# Changing a nanobody against a Peptococcus GntR family regulator

The target was a GntR family transcriptional regulator from Peptococcus.

Target sequence: MILIDQRSRVPIYEQIQENFEMLVLTGALKRDEQLPGVRTLAKELAINPNTIAKAYQLMEVAGIIYSLPGRGSFIALTADELRQRHRPQALQKFREVTFHLKEVGVAETEARAEVSRIYASPSEGRDKNDSRSESDEKI

Starting nanobody, numbered sequentially along the chain: EVQLVESGGGQVETGGSLRLSCQASGSISSFKMLAWFRQRPGKEREFVATILNLGNFKTYGSSVKGRFTISRDNAKSTVYLQMNSLKPEDTAVYYCYARKKYYRSWGQGTQVTVSS

Structure prediction before any mutation:
């Protein structure tokens, strides 16, 4: 269900949102599937129910889940929709990090090599179904 | 860097059972997600099961719920998938998956074949 690292400095409500988004992105939860109730999840994770409720409220405001009174909370987005939502933010973070690399003297060729290594690193995963990449892992 | 190696696949008759193992080259206790995925012939890779770090709560794909059980042994750095009541539709390459903030690892896969 949800993996929480209580030693993390990331607030617990953000960890909850990140975990639910990860479950959607991987297909473990699909659009219109019901989330656990706030009390149920709070007991399972040994976390204050108000923290779970805050996480659910923020996800609903963000449009990641929707609520039906008396019925609970449900996933609002497909994995593809969630990916599209994250793309601008990911690119902005990439620009910020790249500026910092430049400031500390990382050469452009070195920065490009790091990007290439990450995109070519299916060795961290062996996914032959990546039709958008020319890199394939062998079985 | 943590490498994952699956084992325990093979051929089994309909109704049979198999237990898959996923041996990690390092500690698995800090991963946010430990999971099994599978790729059936002609299909895209699909989610099968995941286990929470707390150990008591698990999520399954609808087609395997009630038949498959995921578990972990942190001391052995191993993730397991117990597959019972196997059907021909369960024939697939099964992949172990581990994820934390900036790190994702897939195993090489193990073939499971369920004969009629």
């Amino acid at each position: 269900m949800i993996l929480i690292d209580q030693r993390s400095r990331v607030p617990i409500y953000e960890q909850i949102q990140e975990n639910f988004e990860m479950l959607v992105l991987t297909g473990a939860l699909k659009r219109d599937e019901q989330l656990p109730g706030v009390r149920t999840l709070a007991k399972e994770l040994a976390i204050n129910p108000n923290t779970i409720a805050k996480a659910y409220q923020l996800m609903e405001v963000a449009g990641i889940i929707y609520s039906l009174p008396g019925r609970g909370s449900f996933i609002a987005l497909t994995a593809d929709e969630l990916r599209q939502r994250h793309r601008p933010q990911a690119l902005q973070k990439f620009r910020e990090v790249t500026f910092h690399l430049k400031e500390v003297g990382v050469a452009e060729t070195e920065a490009r090599a790091e990007v290439s290594r990450i995109y070519a690193s299916p060795s961290e995963g062996r996914d032959k179904n990546d039709s958008r990449s020319e890199s394939d892992e062998k079985i | 860097e943590v490498q994952l190696v699956e084992s325990g696949g093979g051929q089994v008759e309909t109704g049979g059972s198999l237990r898959l193992s996923c041996q990690a080259s390092g500690s698995i206790s800090s991963f946010k997600m430990l999971a099994w995925f599978r790729q059936r012939p002609g299909k895209e890779r699909e989610f099968v099961a995941t286990i929470l770090n707390l150990g008591n709560f698990k999520t399954y794909g609808s087609s395997v719920k009630g038949r498959f059980t995921i578990s972990r042994d942190n001391a052995k750095s191993t993730v397991y998938l117990q597959m019972n009541s196997l059907k021909p539709e369960d024939t697939a390459v099964y992949y172990c998956y581990a994820r934390k903030k900036y790190y994702r690892s897939w195993g090489q896969g193990t073939q499971v074949t369920v004969s009629s």

All structures and effects described here came from computation, not from experiment.

## Trial 1: S30E/R104H

The S30E/R104H variant was predicted to bind more avidly than the starting design and became the incumbent. In the binder's CDR3, Arg104 had only grazed target Glu124 and Gly125, whereas His104 rested against target Ser121. Position 30, in CDR1, had no lasting contact before or after. Binder Lys101 also gained a salt bridge with target Glu18. Either new contact may have helped, but neither change was tested alone.

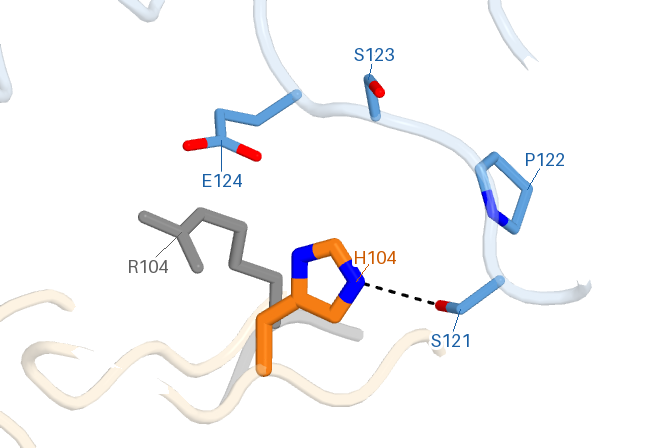
R104H, with the old side chain in gray, the new one in orange and target Ser121 through Glu124 in blue. Throughout, dashed lines are the polar contacts of just the one model drawn; the text goes by what most predictions agree on, which may be fewer bonds.

## Trial 2: N53K/L54F

Compared with the incumbent, N53K/L54F produced equivalent predicted binding and was not kept. In CDR2, Leu54 had leaned on target Leu45; in a shifted pose, the larger Phe54 also reached target Ile4, Gln15, Ile16 and Asn19. Binder Lys53, like the asparagine before it, merely brushed the target's N-terminus. Broader contact did not by itself make a better design.

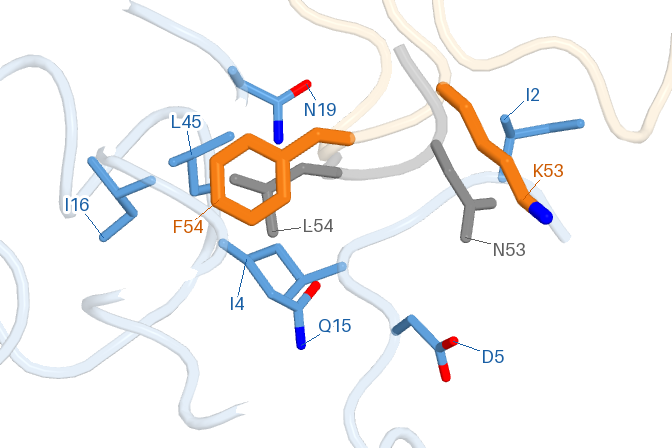
N53K/L54F with target residues including Ile4, Gln15, Ile16, Asn19 and Leu45.

## Trial 3: N53K

Under N53K alone, modelled binding was essentially unaffected, and the incumbent stayed. The lysine lost Asn53's faint touch on target Ile2. As the pose moved, binder Leu54 met target Asn19, while binder His104 met target Ser123 and hydrogen-bonded to the backbone of Pro122. These additions brought no clear advantage.

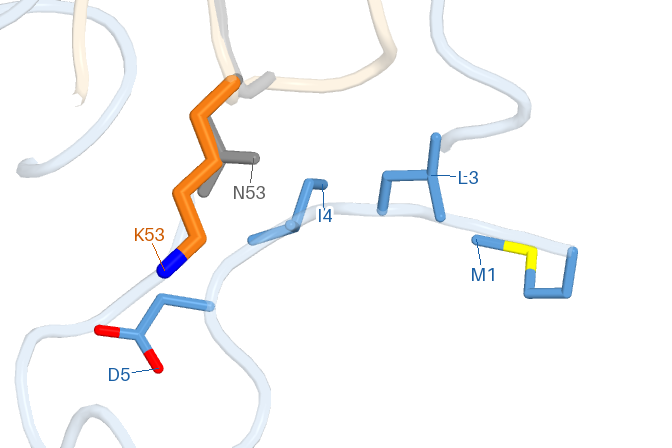
N53K with target Met1, Leu3, Ile4 and Asp5.

## Trial 4: L52V/F57Y

By the model's reckoning, L52V/F57Y was about as good a binder as the incumbent, which remained. In CDR2, the shorter Val52 kept target Leu23 but lost Asn19, while Tyr57 kept target Pro36 and traded Leu41 for Leu23. With the pose shifted, binder Thr59 reached target Ala28, binder His104 hydrogen-bonded to target Pro122's backbone, and binder Phe37 left target Thr26. The gains and losses may have cancelled.

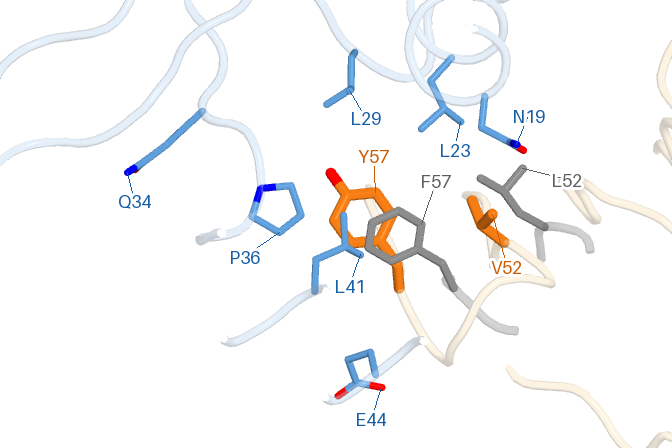
L52V/F57Y with target residues including Asn19, Leu23, Pro36 and Leu41.

## Trial 5: L54F

The L54F variant was expected to bind about as well as the incumbent and was set aside. The ring retained leucine's contact with target Leu45 and added Asn19. The binder moved, bringing its Lys32 onto target Met22 and its Thr59 onto target Ala28, but taking its Phe37 off target Thr26. A larger hydrophobic side chain here was not enough alone.

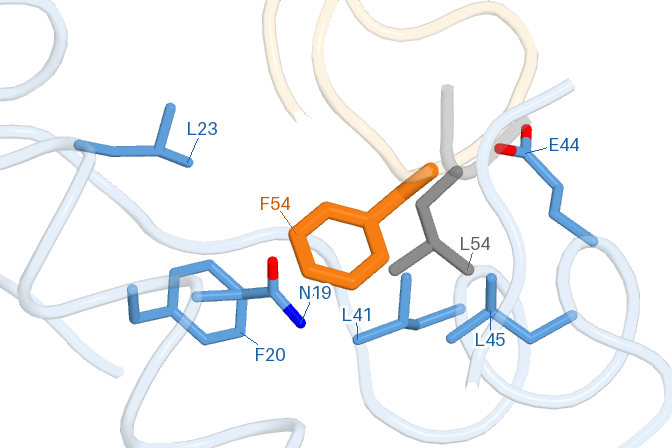
L54F with target Asn19, Leu45 and neighbours, the old binder laid onto the new pose.

## Trial 6: G55Y

G55Y produced computed binding equivalent to the incumbent's and was not adopted. Gly55 in CDR2 had scarcely reached target Glu44 and Leu45, whereas tyrosine lay against target Leu45 and Ile47 in an adjusted pose. Covering such aliphatic side chains is usually favorable, so the contacts did not explain the lack of gain.

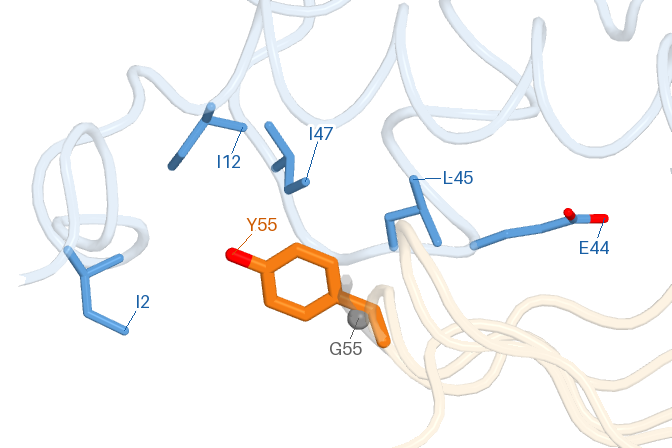
G55Y with target residues including Glu44, Leu45 and Ile47.

## Trial 7: L54F/G55Y/F57Y

Under L54F/G55Y/F57Y, predicted binding was far better, and this variant became the incumbent. Binder Phe54 extended beyond target Leu45 to Gln15, Ile16, Asn19 and Ile47. Binder Tyr55 covered target Leu45 and Ile47, where glycine had offered little, and the ring at position 57 moved from target Pro36 and Leu41 to Leu41, Glu44 and Leu45. In the shifted pose, binder Lys32 gained target Met22, binder Arg99 replaced Phe37 against target Thr26, and binder Lys101 lost its salt bridge.

All three rings now gathered around target Leu45, plausibly burying a hydrophobic patch together. L54F and G55Y had each made little difference alone, as had F57Y alongside L52V, which suggested that the changes depended on one another.

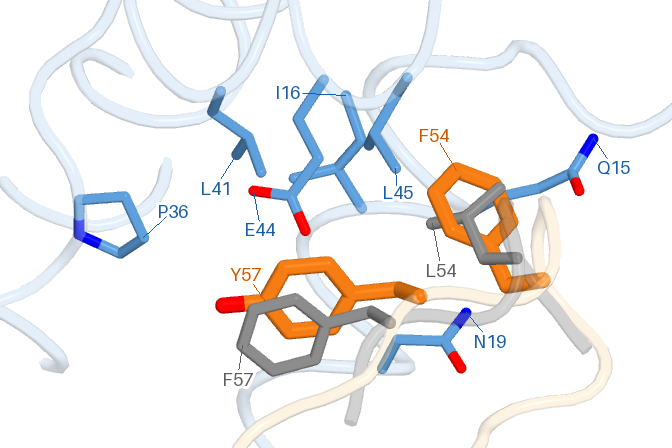
L54F/F57Y with target residues including Gln15, Ile16, Asn19, Leu41, Glu44 and Leu45.

## Trial 8: F54G

The model judged F54G a far weaker binder than the incumbent, and it was discarded. Glycine kept none of the ring's contacts with target Gln15, Ile16, Asn19, Leu45 and Ile47. The pose shifted, and binder Arg99 came off target Thr26. This single change showed how much Phe54 now mattered, probably because it filled space between two helical stretches of the target, although glycine may also have loosened the loop.

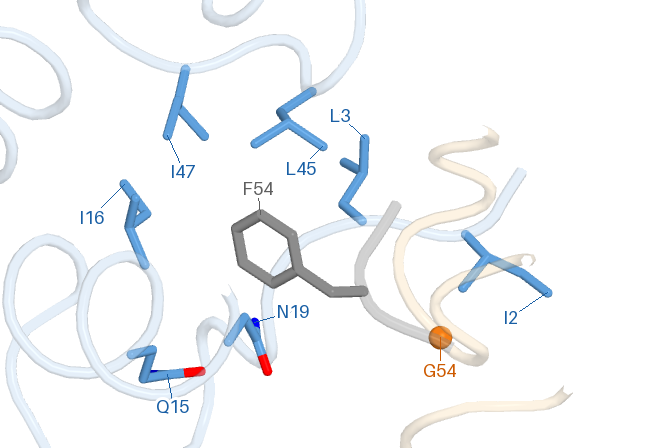
F54G with target residues including Gln15, Ile16, Asn19, Leu45 and Ile47.

## Trial 9: Y103H

The Y103H variant was predicted to bind about as well as the incumbent and was not carried forward. Tyr103 in CDR3 had no consistent partner; histidine touched target Ser123 and hydrogen-bonded to its backbone. A bond to a potentially mobile loop may have been worth little, since it had to compete with water.

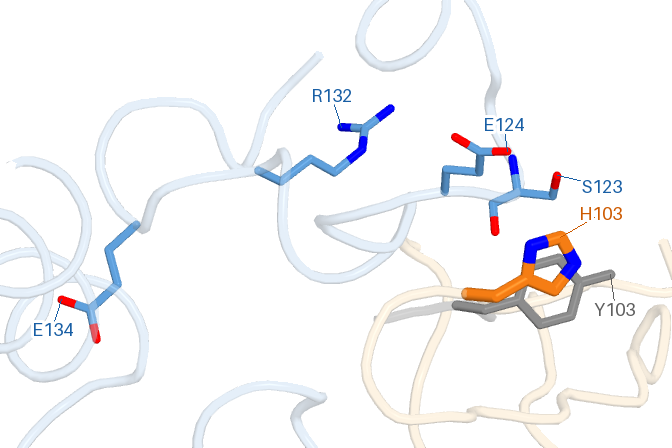
Y103H with target Ser123, Glu124, Arg132 and Glu134.

## Trial 10: M33F/K101Y/Y102S

M33F/K101Y/Y102S produced far looser modelled binding, leaving the incumbent in place. In CDR1, Phe33 kept methionine's contacts with target Met22 and Thr26 and added Leu23, but the pose moved and binder Arg99 lost target Thr26. In CDR3, position 101 stayed unengaged, and Ser102 lost tyrosine's slight contact with target Lys93. A rigid ring may have fitted less well than flexible methionine, though the CDR3 changes could also have been responsible.

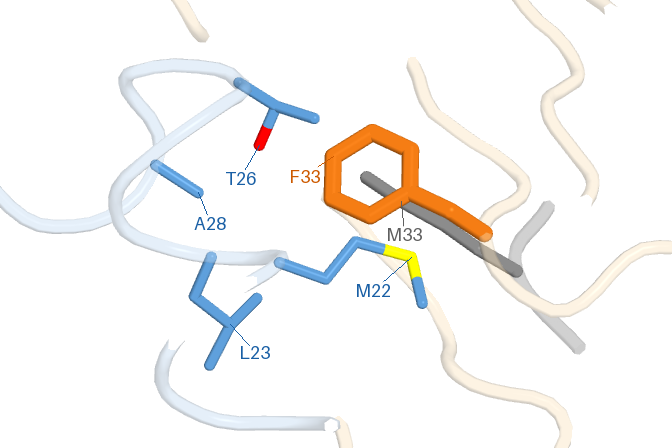
M33F with target Met22, Leu23, Thr26 and Ala28.

## Trial 11: F54I/R99Y/H104E

Under F54I/R99Y/H104E, computed binding was far worse, and the incumbent was retained. Beforehand, binder Phe54 had spanned the patch around target Ile16 and Leu45, binder Arg99 had lain against target Met22 and Thr26, and binder His104 had touched target Glu124. The variant could not be placed reliably, so its contacts were unknown. Losing the ring at position 54 was a plausible cause, but no change was isolated.

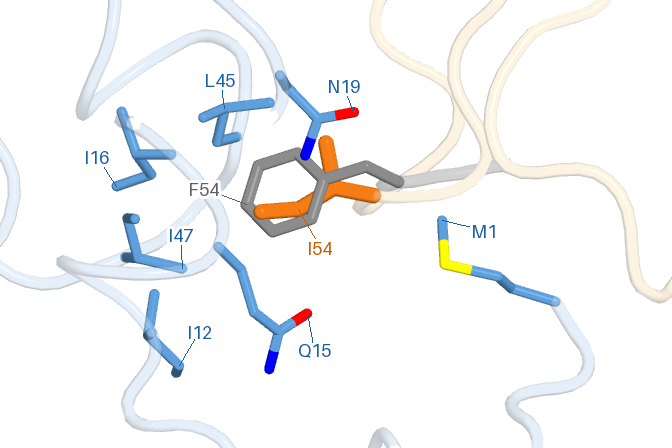
F54I with target residues including Gln15, Ile16, Asn19, Leu45 and Ile47.

## Trial 12: Y57R

By the model's reckoning, Y57R was a far weaker binder than the incumbent, and it was dropped. Tyr57 had rested on target Leu41, Glu44 and Leu45. The variant adopted a different pose, in which arginine only skimmed target Gln34 and Pro36. No salt bridge formed with target Glu44, suggesting that this surface suited an aromatic ring better than a complementary charge.

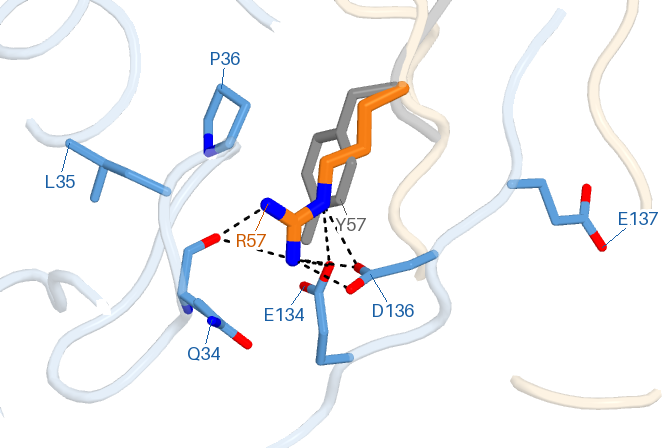
Y57R with target residues including Gln34, Leu35 and Pro36, the old binder laid onto the new pose.

## Trial 13: F54H/Y55I/Y103V

The F54H/Y55I/Y103V variant was expected to bind far less avidly than the incumbent and was rejected. In a shifted pose, binder His54 exchanged all of phenylalanine's partners for target Leu3. Binder Ile55 only grazed target Ile2, Leu3 and Leu45, where tyrosine had covered Leu45 and Ile47. Binder position 103 remained unengaged, and binder Arg99 lost target Thr26. The more polar histidine and smaller isoleucine probably broke up the aromatic cluster, although their effects could not be separated.

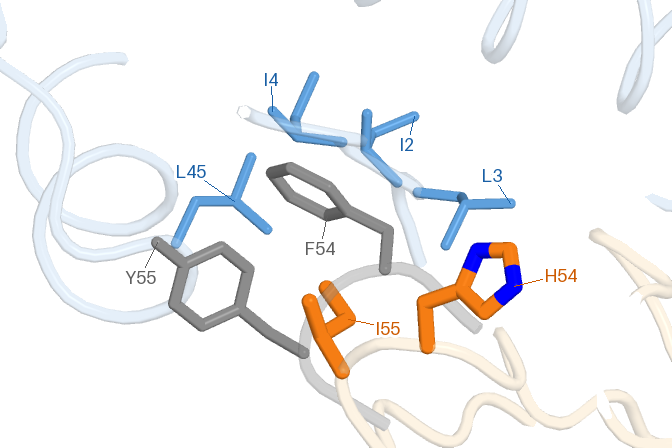
F54H/Y55I with target Ile2, Leu3, Ile4 and Leu45, the old binder laid onto the new pose.

## Trial 14: N53K

Compared with the incumbent, N53K produced tighter predicted binding and was carried forward. Binder Asn53 had made no stable contact; after a shift in pose, Lys53 sat near target Arg7. Like charges ordinarily repel, so the contacts did not explain the improvement. The same change had made little difference in trial 3, before CDR2 was reshaped, showing that its value depended on the surrounding sequence.

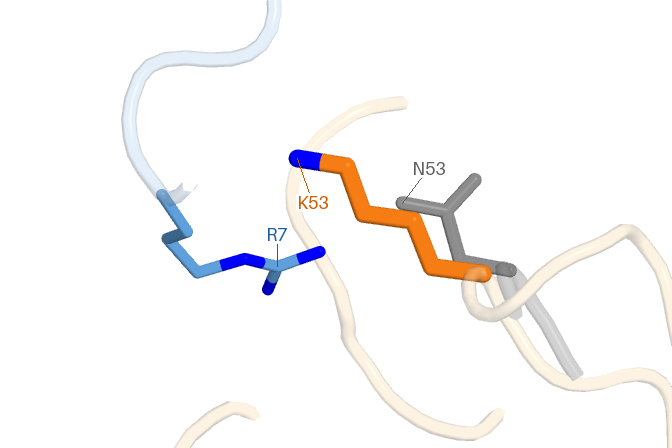
N53K with target Arg7.

## Trial 15: K32P/Y102H

Under K32P/Y102H, modelled binding was worse, and the incumbent stood. In CDR1, Pro32 touched target Met22 as lysine had, while binder His102 lost tyrosine's marginal contact with target Lys93, and the pose shifted. Proline may have constrained CDR1 unfavorably, but the small difference in contacts left the cause open.

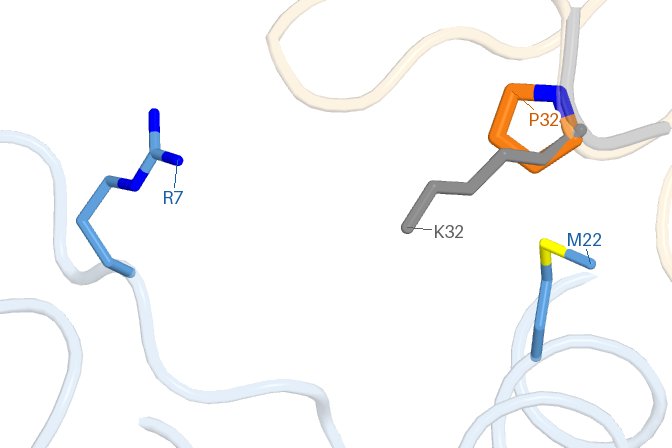
K32P with target Arg7 and Met22.

## What this target wants from a binder

The best design came from trial 14. It carried S30E/N53K/L54F/G55Y/F57Y/R104H and was predicted to bind far better than the start, with a confidently modelled interface.

Final sequence: EVQLVESGGGQVETGGSLRLSCQASGSISEFKMLAWFRQRPGKEREFVATILKFYNYKTYGSSVKGRFTISRDNAKSTVYLQMNSLKPEDTAVYYCYARKKYYHSWGQGTQVTVSS

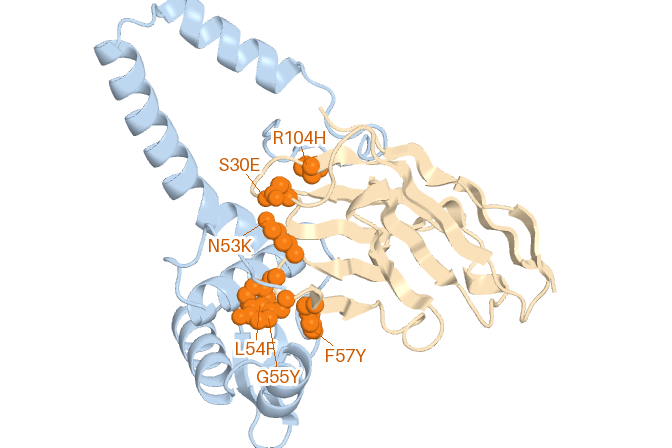
The final complex, with the target in pale blue, the binder in pale orange and side chains differing from the start as orange spheres.

Above all, the predictions favored aromatic side chains together in CDR2: Phe54, Tyr55 and Tyr57 around target Leu45, reaching Ile16, Leu41 and Ile47. Beside them, aliphatic binder Leu52 met target Asn19 and Leu23, while the long, flexible binder Met33 and Arg99 covered target Met22 and Thr26. Binder Lys53 was favored once the rings were present; Glu30 and His104 were supported only as a pair.

The predictions argued against glycine at binder position 54 and arginine at 57. Less directly, they disfavored combinations that put isoleucine or histidine at 54, isoleucine at 55, rings at 33 or 99, or proline at 32. Extra contacts with the target loop around Ser123 brought little further benefit, whereas covering the hydrophobic patch with neighbouring rings accompanied the largest predicted gain.